# Fitting a Helix and a Loop to a Plant Peroxidase

How does a small protein grip a surface where greasy side chains lie among polar groups and exposed backbone? It has to cover the hydrocarbon without leaving polar atoms cut off from both water and hydrogen-bonding partners. That was the problem posed by our target, a plant heme peroxidase family profile domain-containing protein from Mesangiospermae.

The target sequence: MALPVVDTDYLKEIDKARRHLRALIAYKNCAPIMLRLAWHDAGTYDKNTKTGGPNGSIRNEEEYSHGANNGLKIAINFCEELKAKVPKISYADLYQLAGVVAVEVTGGPSIDFVPGRKDSNISPKEGRLPDAKLGLFHVLPDLMITIVHNAVYHFINFISCS

The starting design, a 70-residue minibinder: SKQEEALEEIEKFVATGKPDEKKFMELKKKAKKLHKEKPNEEFRKEVIALFLVYDALIGKTNSNPLEIFD

Predicted structure:
């Protein structure tokens, strides 16, 4: 799905959100749950129906109550606190940015972040998230591109599919 | 190289999606040793990302993956 171009004021909001996320994740040591939040919001994409995907819908109680999302309310609540400070950012972008920052603040690779995701209030049916045995290798490509570098990205996304 | 082989081993381990703390600690020690023997920043960053992915997959709320290479 193509992301729209965003204006300069929104880019400033993204920069502010990034700084708040760096502080929060460093203080709470919550990088794993923030990465998981980004992953689980994005991982519901169904190419056949073009529904789900990184749209912030995981904030809905019906969705964060899915068994695969157990425990993610903690990260959703952290993001609510940030949303109050950076109100222009979409939930969709905030969750993906949280995943990017989680990798960066823990000493992982630098990841380019592409903004412009739009929020949805429509949650997909339970069961779209990959089985734990299939792991992270089935997350959407642009999430994996932003989180992982060359070797790790290619191995996780493409070796598991072949 | 031994570092490339270790990355493949870690990637396969993480891909199983199964918690295995003993194997996780073995792979941490292996990565730390290989980096100490031949410092390689790209290897270090990729290992950190993979272990963070593992922590996320198994549902950890908190971790400090920087400790791997202290």
């Amino acid at each position: 799905m193509a992301l729209p171009v965003v204006d300069t004021d929104y880019l400033k909001e993204i920069d502010k959100a990034r700084r708040h996320l760096r502080a929060l994740i460093a203080y709470k040591n919550c990088a794993p749950i923030m990465l998981r939040l980004a992953w689980h919001d994005a991982g519901t994409y169904d190419k056949n129906t073009k529904t789900g995907g990184p749209n912030g819908s995981i904030r809905n109680e019906e969705e964060y109550s899915h068994g695969a999302n157990n425990g993610l309310k903690i990260a959703i609540n952290f993001c609510e606190e940030l949303k109050a400070k950076v109100p222009k950012i979409s939930y969709a972008d905030l969750y993906q940015l949280a995943g990017v920052v989680a990798v960066e603040v823990t000493g992982g690779p630098s990841i380019d972040f592409v903004p412009g995701r739009k929020d949805s209030n429509i949650s997909p049916k339970e069961g779209r998230l990959p089985d734990a045995k299939l792991g992270l290798f089935h997350v959407l490509p642009d999430l994996m591109i932003t989180i992982v570098h060359n070797a790790v990205y290619h191995f996780i996304n493409f070796i598991s599919c072949s | 190289s031994k570092q490339e082989e270790a990355l493949e081993e870690i990637e396969k381990f993480v891909a199983t999606g199964k918690p295995d703390e003993k194997k996780f600690m073995e792979l941490k020690k292996k990565a730390k040793k290989l980096h100490k023997e031949k410092p390689n920043e790209e290897f270090r960053k990729e290992v950190i990302a993979l272990f963070l992915v593992y922590d996320a997959l198994i549902g950890k709320t908190n971790s400090n993956p920087l400790e791997i290479f202290d």

The binder laid its third helix across the target's Pro32, Leu35 and Val103 and the stretch from Thr106 to Pro109, while the following loop ran past the target's Asn29. Every structure and binding outcome here was computed rather than measured. At each step, a script made substitutions in the best design so far.

## The third helix and its loop

As long as L52M+K60E was included, the binder was predicted to fall far short of the starting design. The binder's Leu52 had nestled among target Ala31, Pro32, Leu35 and Val103, while its Lys60 only grazed the surface. Losing leucine's branched shape may have hurt, but the variant had no reliable pose to inspect.

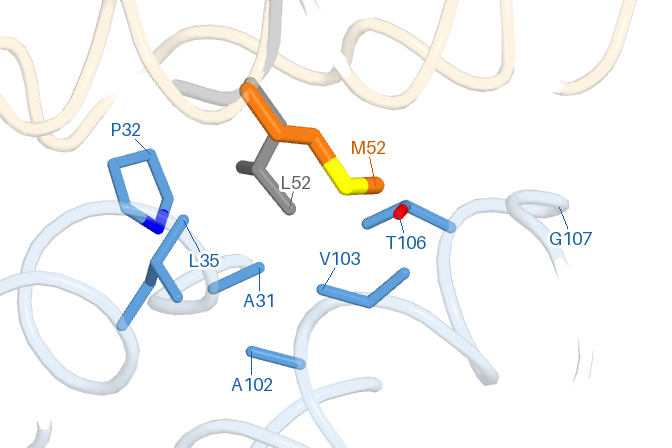
L52M laid onto the earlier pose, with the old side chain gray, the new one orange and target residues, including Pro32, Leu35 and Val103, blue. Only one of the repeated predictions is pictured each time, with dashes for its possible hydrogen bonds; the text counts only contacts that most of the models share.

The I48T+G59W+K60L+N62H variant's modelled binding greatly underperformed the starting design's. Binder Ile48 had rested on target Thr106 and Gly107, and binder Asn62 had hydrogen-bonded to the target backbone at Lys28 and Asn29. No dependable placement emerged, and the substitutions could not be judged separately.

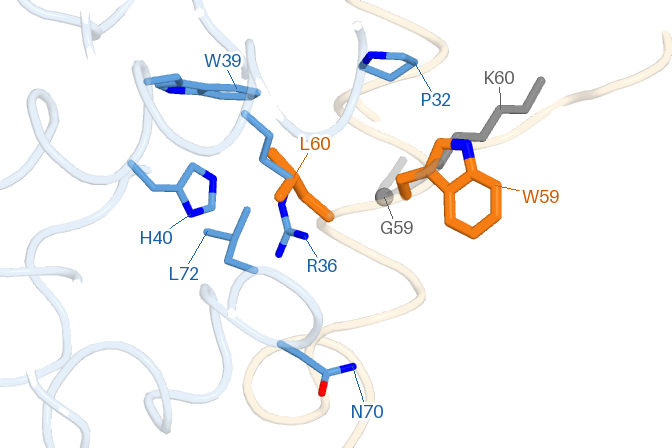
G59W and K60L laid onto the earlier pose, near target Pro32, Arg36 and Trp39.

## The first and third helices

Looking at E11K, the predicted binding verdict was favorable, and this became the best design so far. Neither glutamate nor lysine at this first-helix position touched the target consistently. The charge reversal may have acted at a distance, but the contacts did not explain the gain.

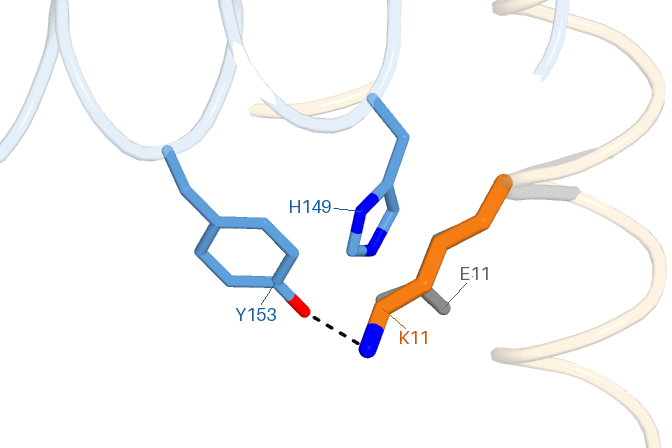
E11K near target His149 and Tyr153, with the old binder laid onto the new pose.

With P19K+K45E included, the binder was expected to lag far behind the best design so far, and it could not be placed with confidence. Its loop residue Pro19 had made no lasting contact, but its third-helix Lys45 had lain against target Gly108 and Pro109. A shorter, negative side chain plausibly suited that spot poorly, though losing the rigid proline could also have mattered.

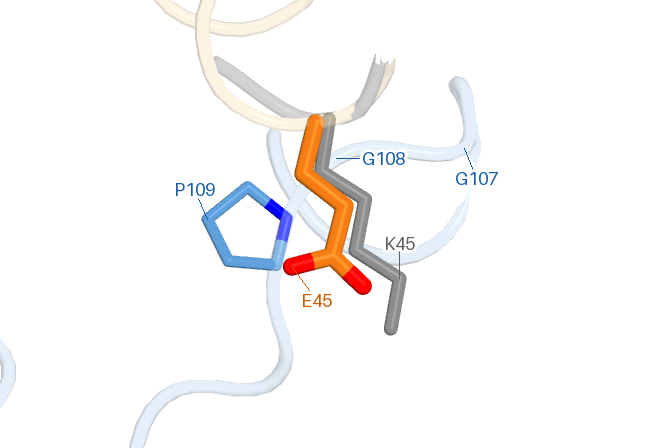
K45E laid onto the earlier pose, beside target Gly107, Gly108 and Pro109.

The D55H variant's computed binding paralleled that of the best design so far, so Asp55 stayed. Aspartate and histidine both leaned from the third helix onto target Pro32, suggesting that this contact did not need a negative charge.

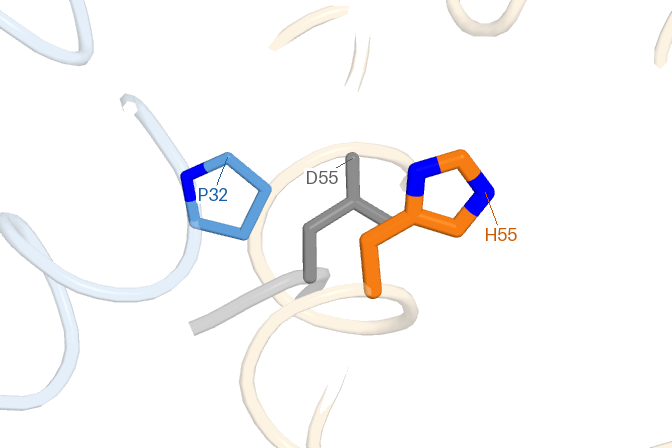
D55H beside target Pro32.

For E46M+A56H, the predicted verdict was strongly unfavorable, with no trustworthy pose. On the binder's third helix, Glu46 had by then no consistent contact, while Ala56 sat against target Pro32. A histidine ring may have been too large for the space that alanine's methyl group occupied.

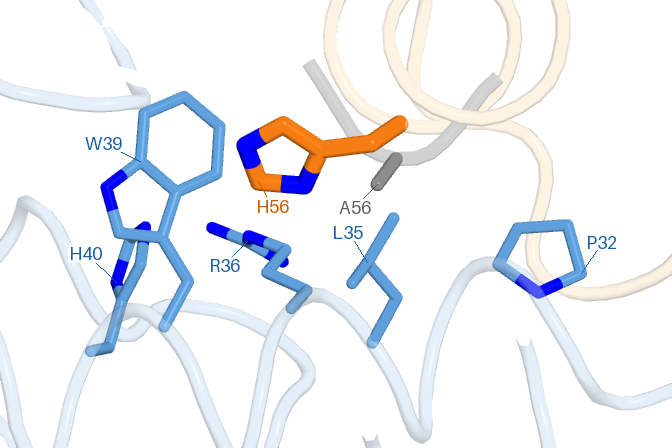
A56H among target Pro32, Leu35, Arg36 and Trp39.

## The helix face and the loop beyond it

With L57H+L66K included, the binder was predicted to outbind the best design so far by a wide margin, and both substitutions were carried forward. Its His57 lay against target Trp39 as leucine had, and its loop residue Lys66 reached target Thr106, which Leu66 had no longer touched steadily. Binder Ala56 gained contact with target Leu35 and Arg36, and binder Asn62 recovered its hydrogen bond to the target's Asn29 backbone. The pair seemed to seat helix and loop more snugly.

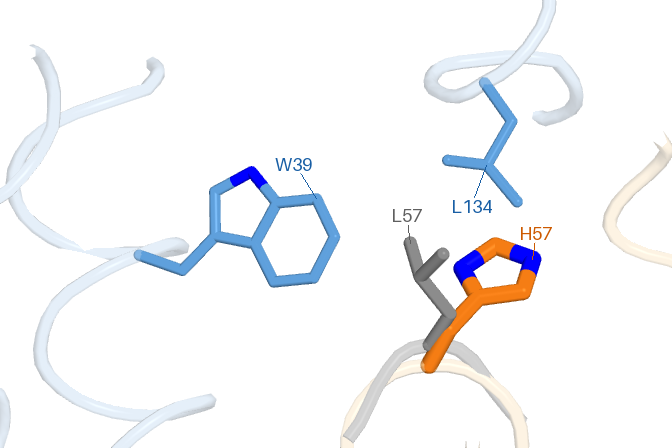
L57H near target Trp39 and Leu134, with the old binder laid onto the new pose.

The K11Q+A49F+L52N+A56M variant's modelled binding fell far below that of the best design so far. There were new contacts: binder Gln11 met target Ile145, binder Phe49 spread over target Val103, Pro109, His149 and Val152, and binder Met56 reached target Trp39. But binder Asn52 traded leucine's hydrophobic packing for a hydrogen bond to target Thr106, probably a poor exchange on so nonpolar a patch.

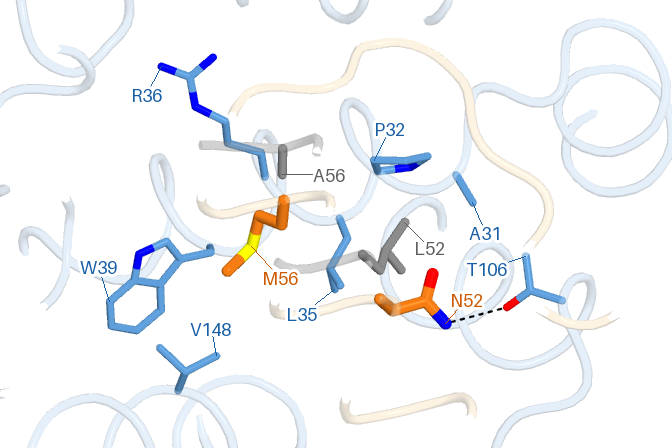
L52N and A56M among target Pro32, Leu35, Trp39 and Thr106.

Looking at A15S+L52Y+N64D+K66Y, the computed verdict was heavily unfavorable. The binder's Ala15 and Asn64 had been peripheral, whereas its Leu52 had filled the nonpolar patch and its Lys66 had touched target Thr106. Tyrosine may have overcrowded that patch, although without a credible pose this remained a guess.

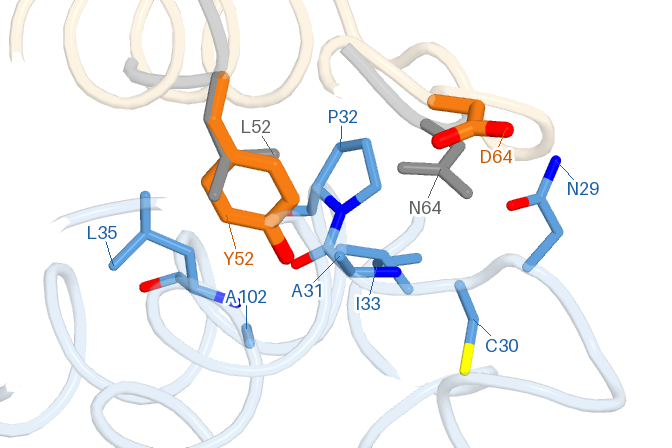
L52Y and N64D laid onto the earlier pose, near target Asn29, Pro32 and Leu35.

## Around the target's Asn29 and Pro32

As long as K60Y was included, the binder was predicted to underperform the best design so far. Tyrosine, like lysine, only brushed target Pro32 and Ile33. Binder Ser63 gained contact with that proline, but binder Asn62 lost its bond to the target's Asn29 backbone, suggesting an unhelpful adjustment of the loop.

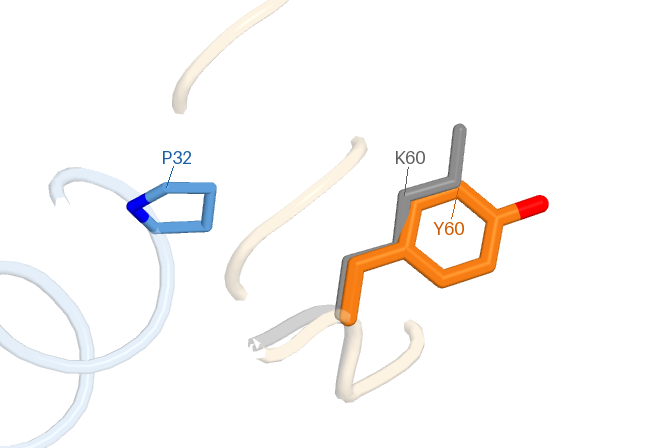
K60Y beside target Pro32.

The T61W+S63H variant's predicted binding was far poorer than that of the best design so far. Binder Trp61 kept threonine's contact with target Ile33 and added Pro32, Arg36 and Gly71. However, binder His63 lacked serine's backbone-to-backbone bond with target Asn29, and binder Asn62 let go of target Lys28 and Asn29. The extra bulk apparently pulled the loop out of register.

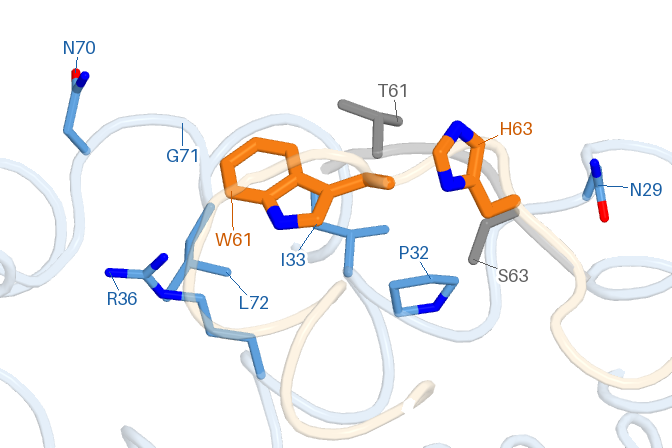
T61W and S63H near target Asn29, Pro32, Ile33 and Arg36.

For I48V+N64D, the modelled binding verdict was unfavorable. Binder Val48, a carbon smaller than isoleucine, kept target Thr106 and Gly107 but lost Gly108. Binder position 64 remained marginal, while the binder's Asn62 lost its bond to target Asn29. Either loss could have contributed.

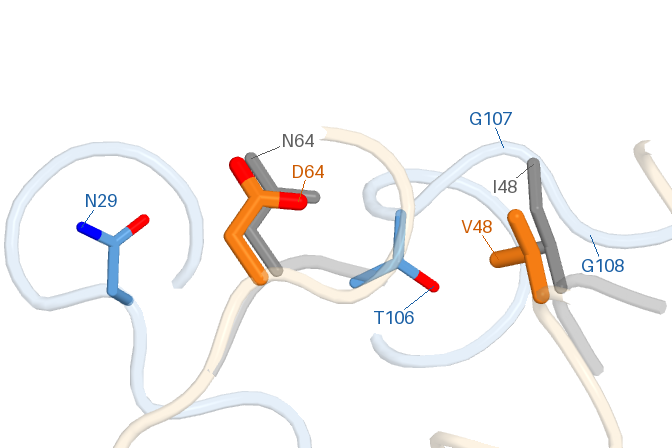
I48V and N64D near target Asn29, Thr106, Gly107 and Gly108.

With A56S included, the binder was expected to bind less well than the best design so far. Serine hydrogen-bonded to the target backbone at Pro32 and Arg36, yet alanine's packing against Arg36 disappeared, as did binder Asn62's bond to target Asn29. Burying a hydroxyl means stripping away its water, and the new bonds perhaps failed to repay that cost.

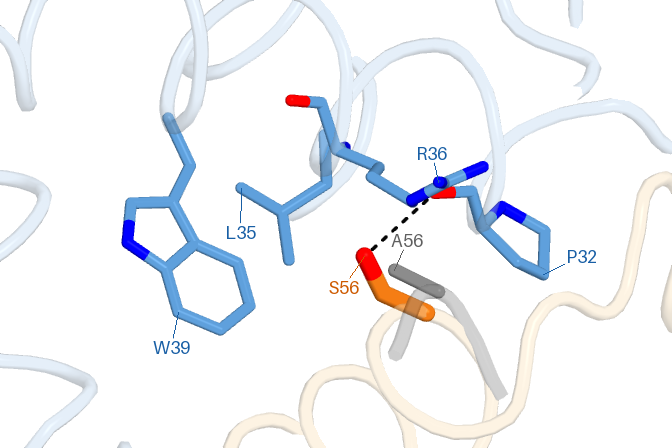
A56S among target Pro32, Leu35, Arg36 and Trp39.

## From the target's Thr106 turn to Asn29

The V14P+I48V+S63T+N64K variant's computed binding underperformed that of the best design so far, and the pose shifted. Binder Thr63 preserved the backbone bond to target Asn29, and binder Lys64 only skimmed that residue. But binder Val48 again missed target Gly108, and binder Lys66 left target Thr106. Proline may also have distorted the binder's first helix.

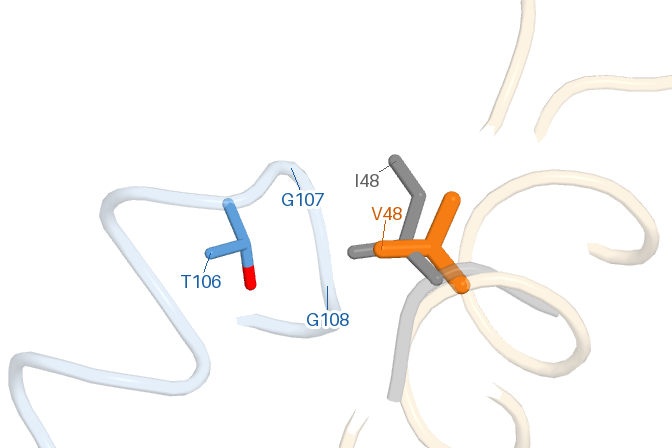
I48V beside target Thr106, Gly107 and Gly108.

Looking at K45M, the predicted verdict was sharply unfavorable. Methionine retained target Pro109 but lost Gly108. It offers similar length without the charge, so this result, alongside the earlier glutamate, suggested that lysine's positive tip mattered, perhaps by complementing the turn's backbone carbonyls.

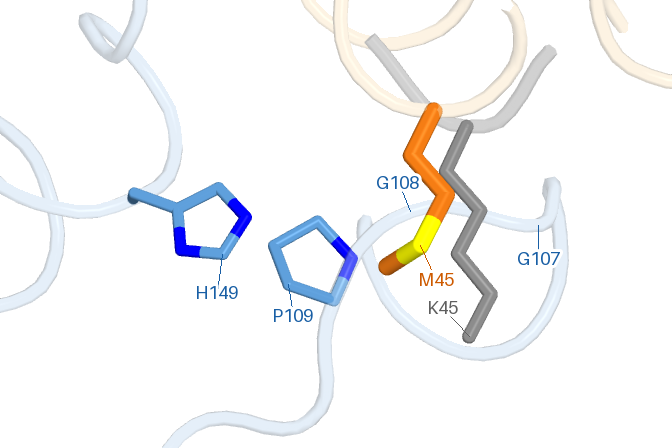
K45M near target Gly108, Pro109 and His149.

As long as R44E+L52F+N64Q+K66R was included, the binder was predicted to trail the best design so far badly. Its Phe52 extended to target Ala102 and Thr106, and its Arg66 hydrogen-bonded to the target backbone at Val105 and Thr106. Yet binder positions 44 and 64 lost their glancing contacts, and the binder's Ile48, Asp55 and Ala56 parted from target Thr106, Pro32 and Arg36, respectively. The larger ring may have propped the helix away.

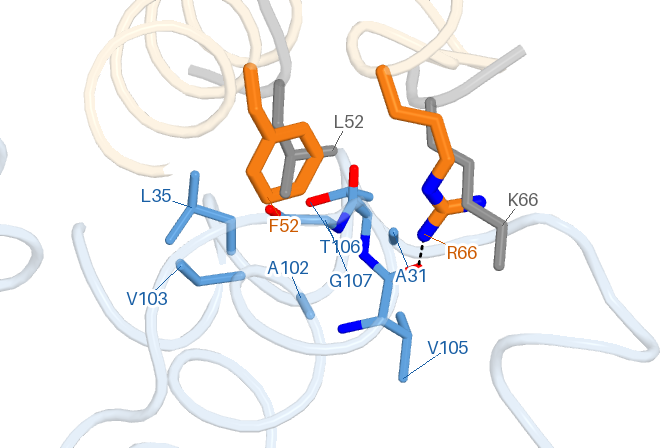
L52F and K66R near target Leu35, Ala102, Val105 and Thr106.

The I48T+H57I+K60R+N62Y variant's modelled binding outperformed that of the best design so far, and it was kept. Binder Tyr62 exchanged asparagine's hydrogen bonds for packing across target Asn29, Cys30 and Phe78, and binder Thr61 gained target Ile74. Binder Thr48 preserved isoleucine's contacts, binder Ile57 left target Trp39, and binder Arg60 stayed peripheral. Meanwhile, binder Ala56 released target Pro32, and target Thr106 lost binder Lys66 but gained binder Leu52. Aromatic packing was a plausible source of the gain, though no variant isolated it.

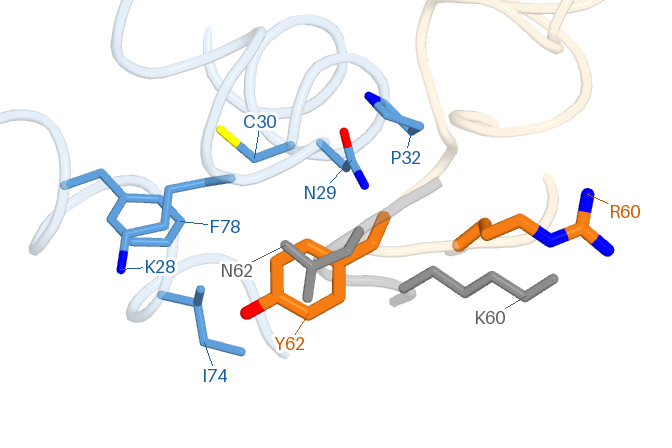
N62Y and K60R near target Asn29, Cys30, Pro32 and Phe78.

## The whole interface

That step produced the best design overall, predicted to bind far better than the start. It carried E11K+I48T+L57I+K60R+N62Y+L66K, and its interface was modelled with confidence.

The final sequence: SKQEEALEEIKKFVATGKPDEKKFMELKKKAKKLHKEKPNEEFRKEVTALFLVYDAIIGRTYSNPKEIFD

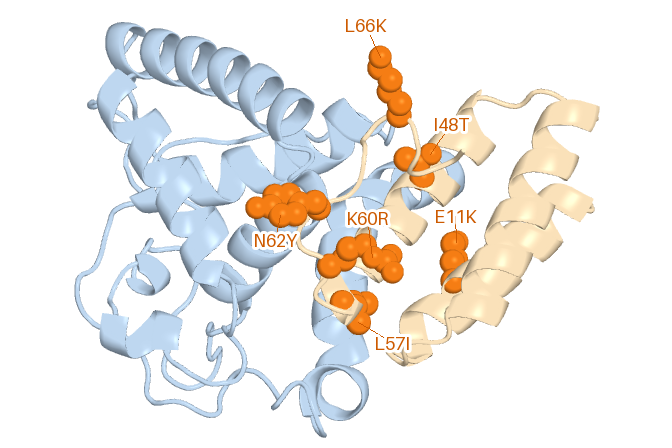
The final complex, with the target pale blue, the binder pale orange and side chains that differ from the start as orange spheres.

So what did this target want? On the binder's third helix, the predictions favored leucine at 52 for the nonpolar patch, a small alanine at 56 against target Leu35 and Arg36, and a positive lysine at 45 beside target Gly108 and Pro109. At binder position 48, isoleucine or threonine spanned the turn. Lysine was also favored at binder position 11, where it ultimately hydrogen-bonded to target Tyr153.

In the binder's loop, the predictions favored compact Thr61 and Ser63, bonded backbone to backbone with target Ile33 and Asn29, and accommodated an aromatic ring at 62. They argued against removing the charge at 45, adding a hydroxyl at 56 or placing tyrosine at 60. Less directly, from combined substitutions, they discouraged replacing Leu52 or adding bulk at 56, 61 and 63. Extra contacts generally did not pay when they came at the expense of the fit of helix and loop.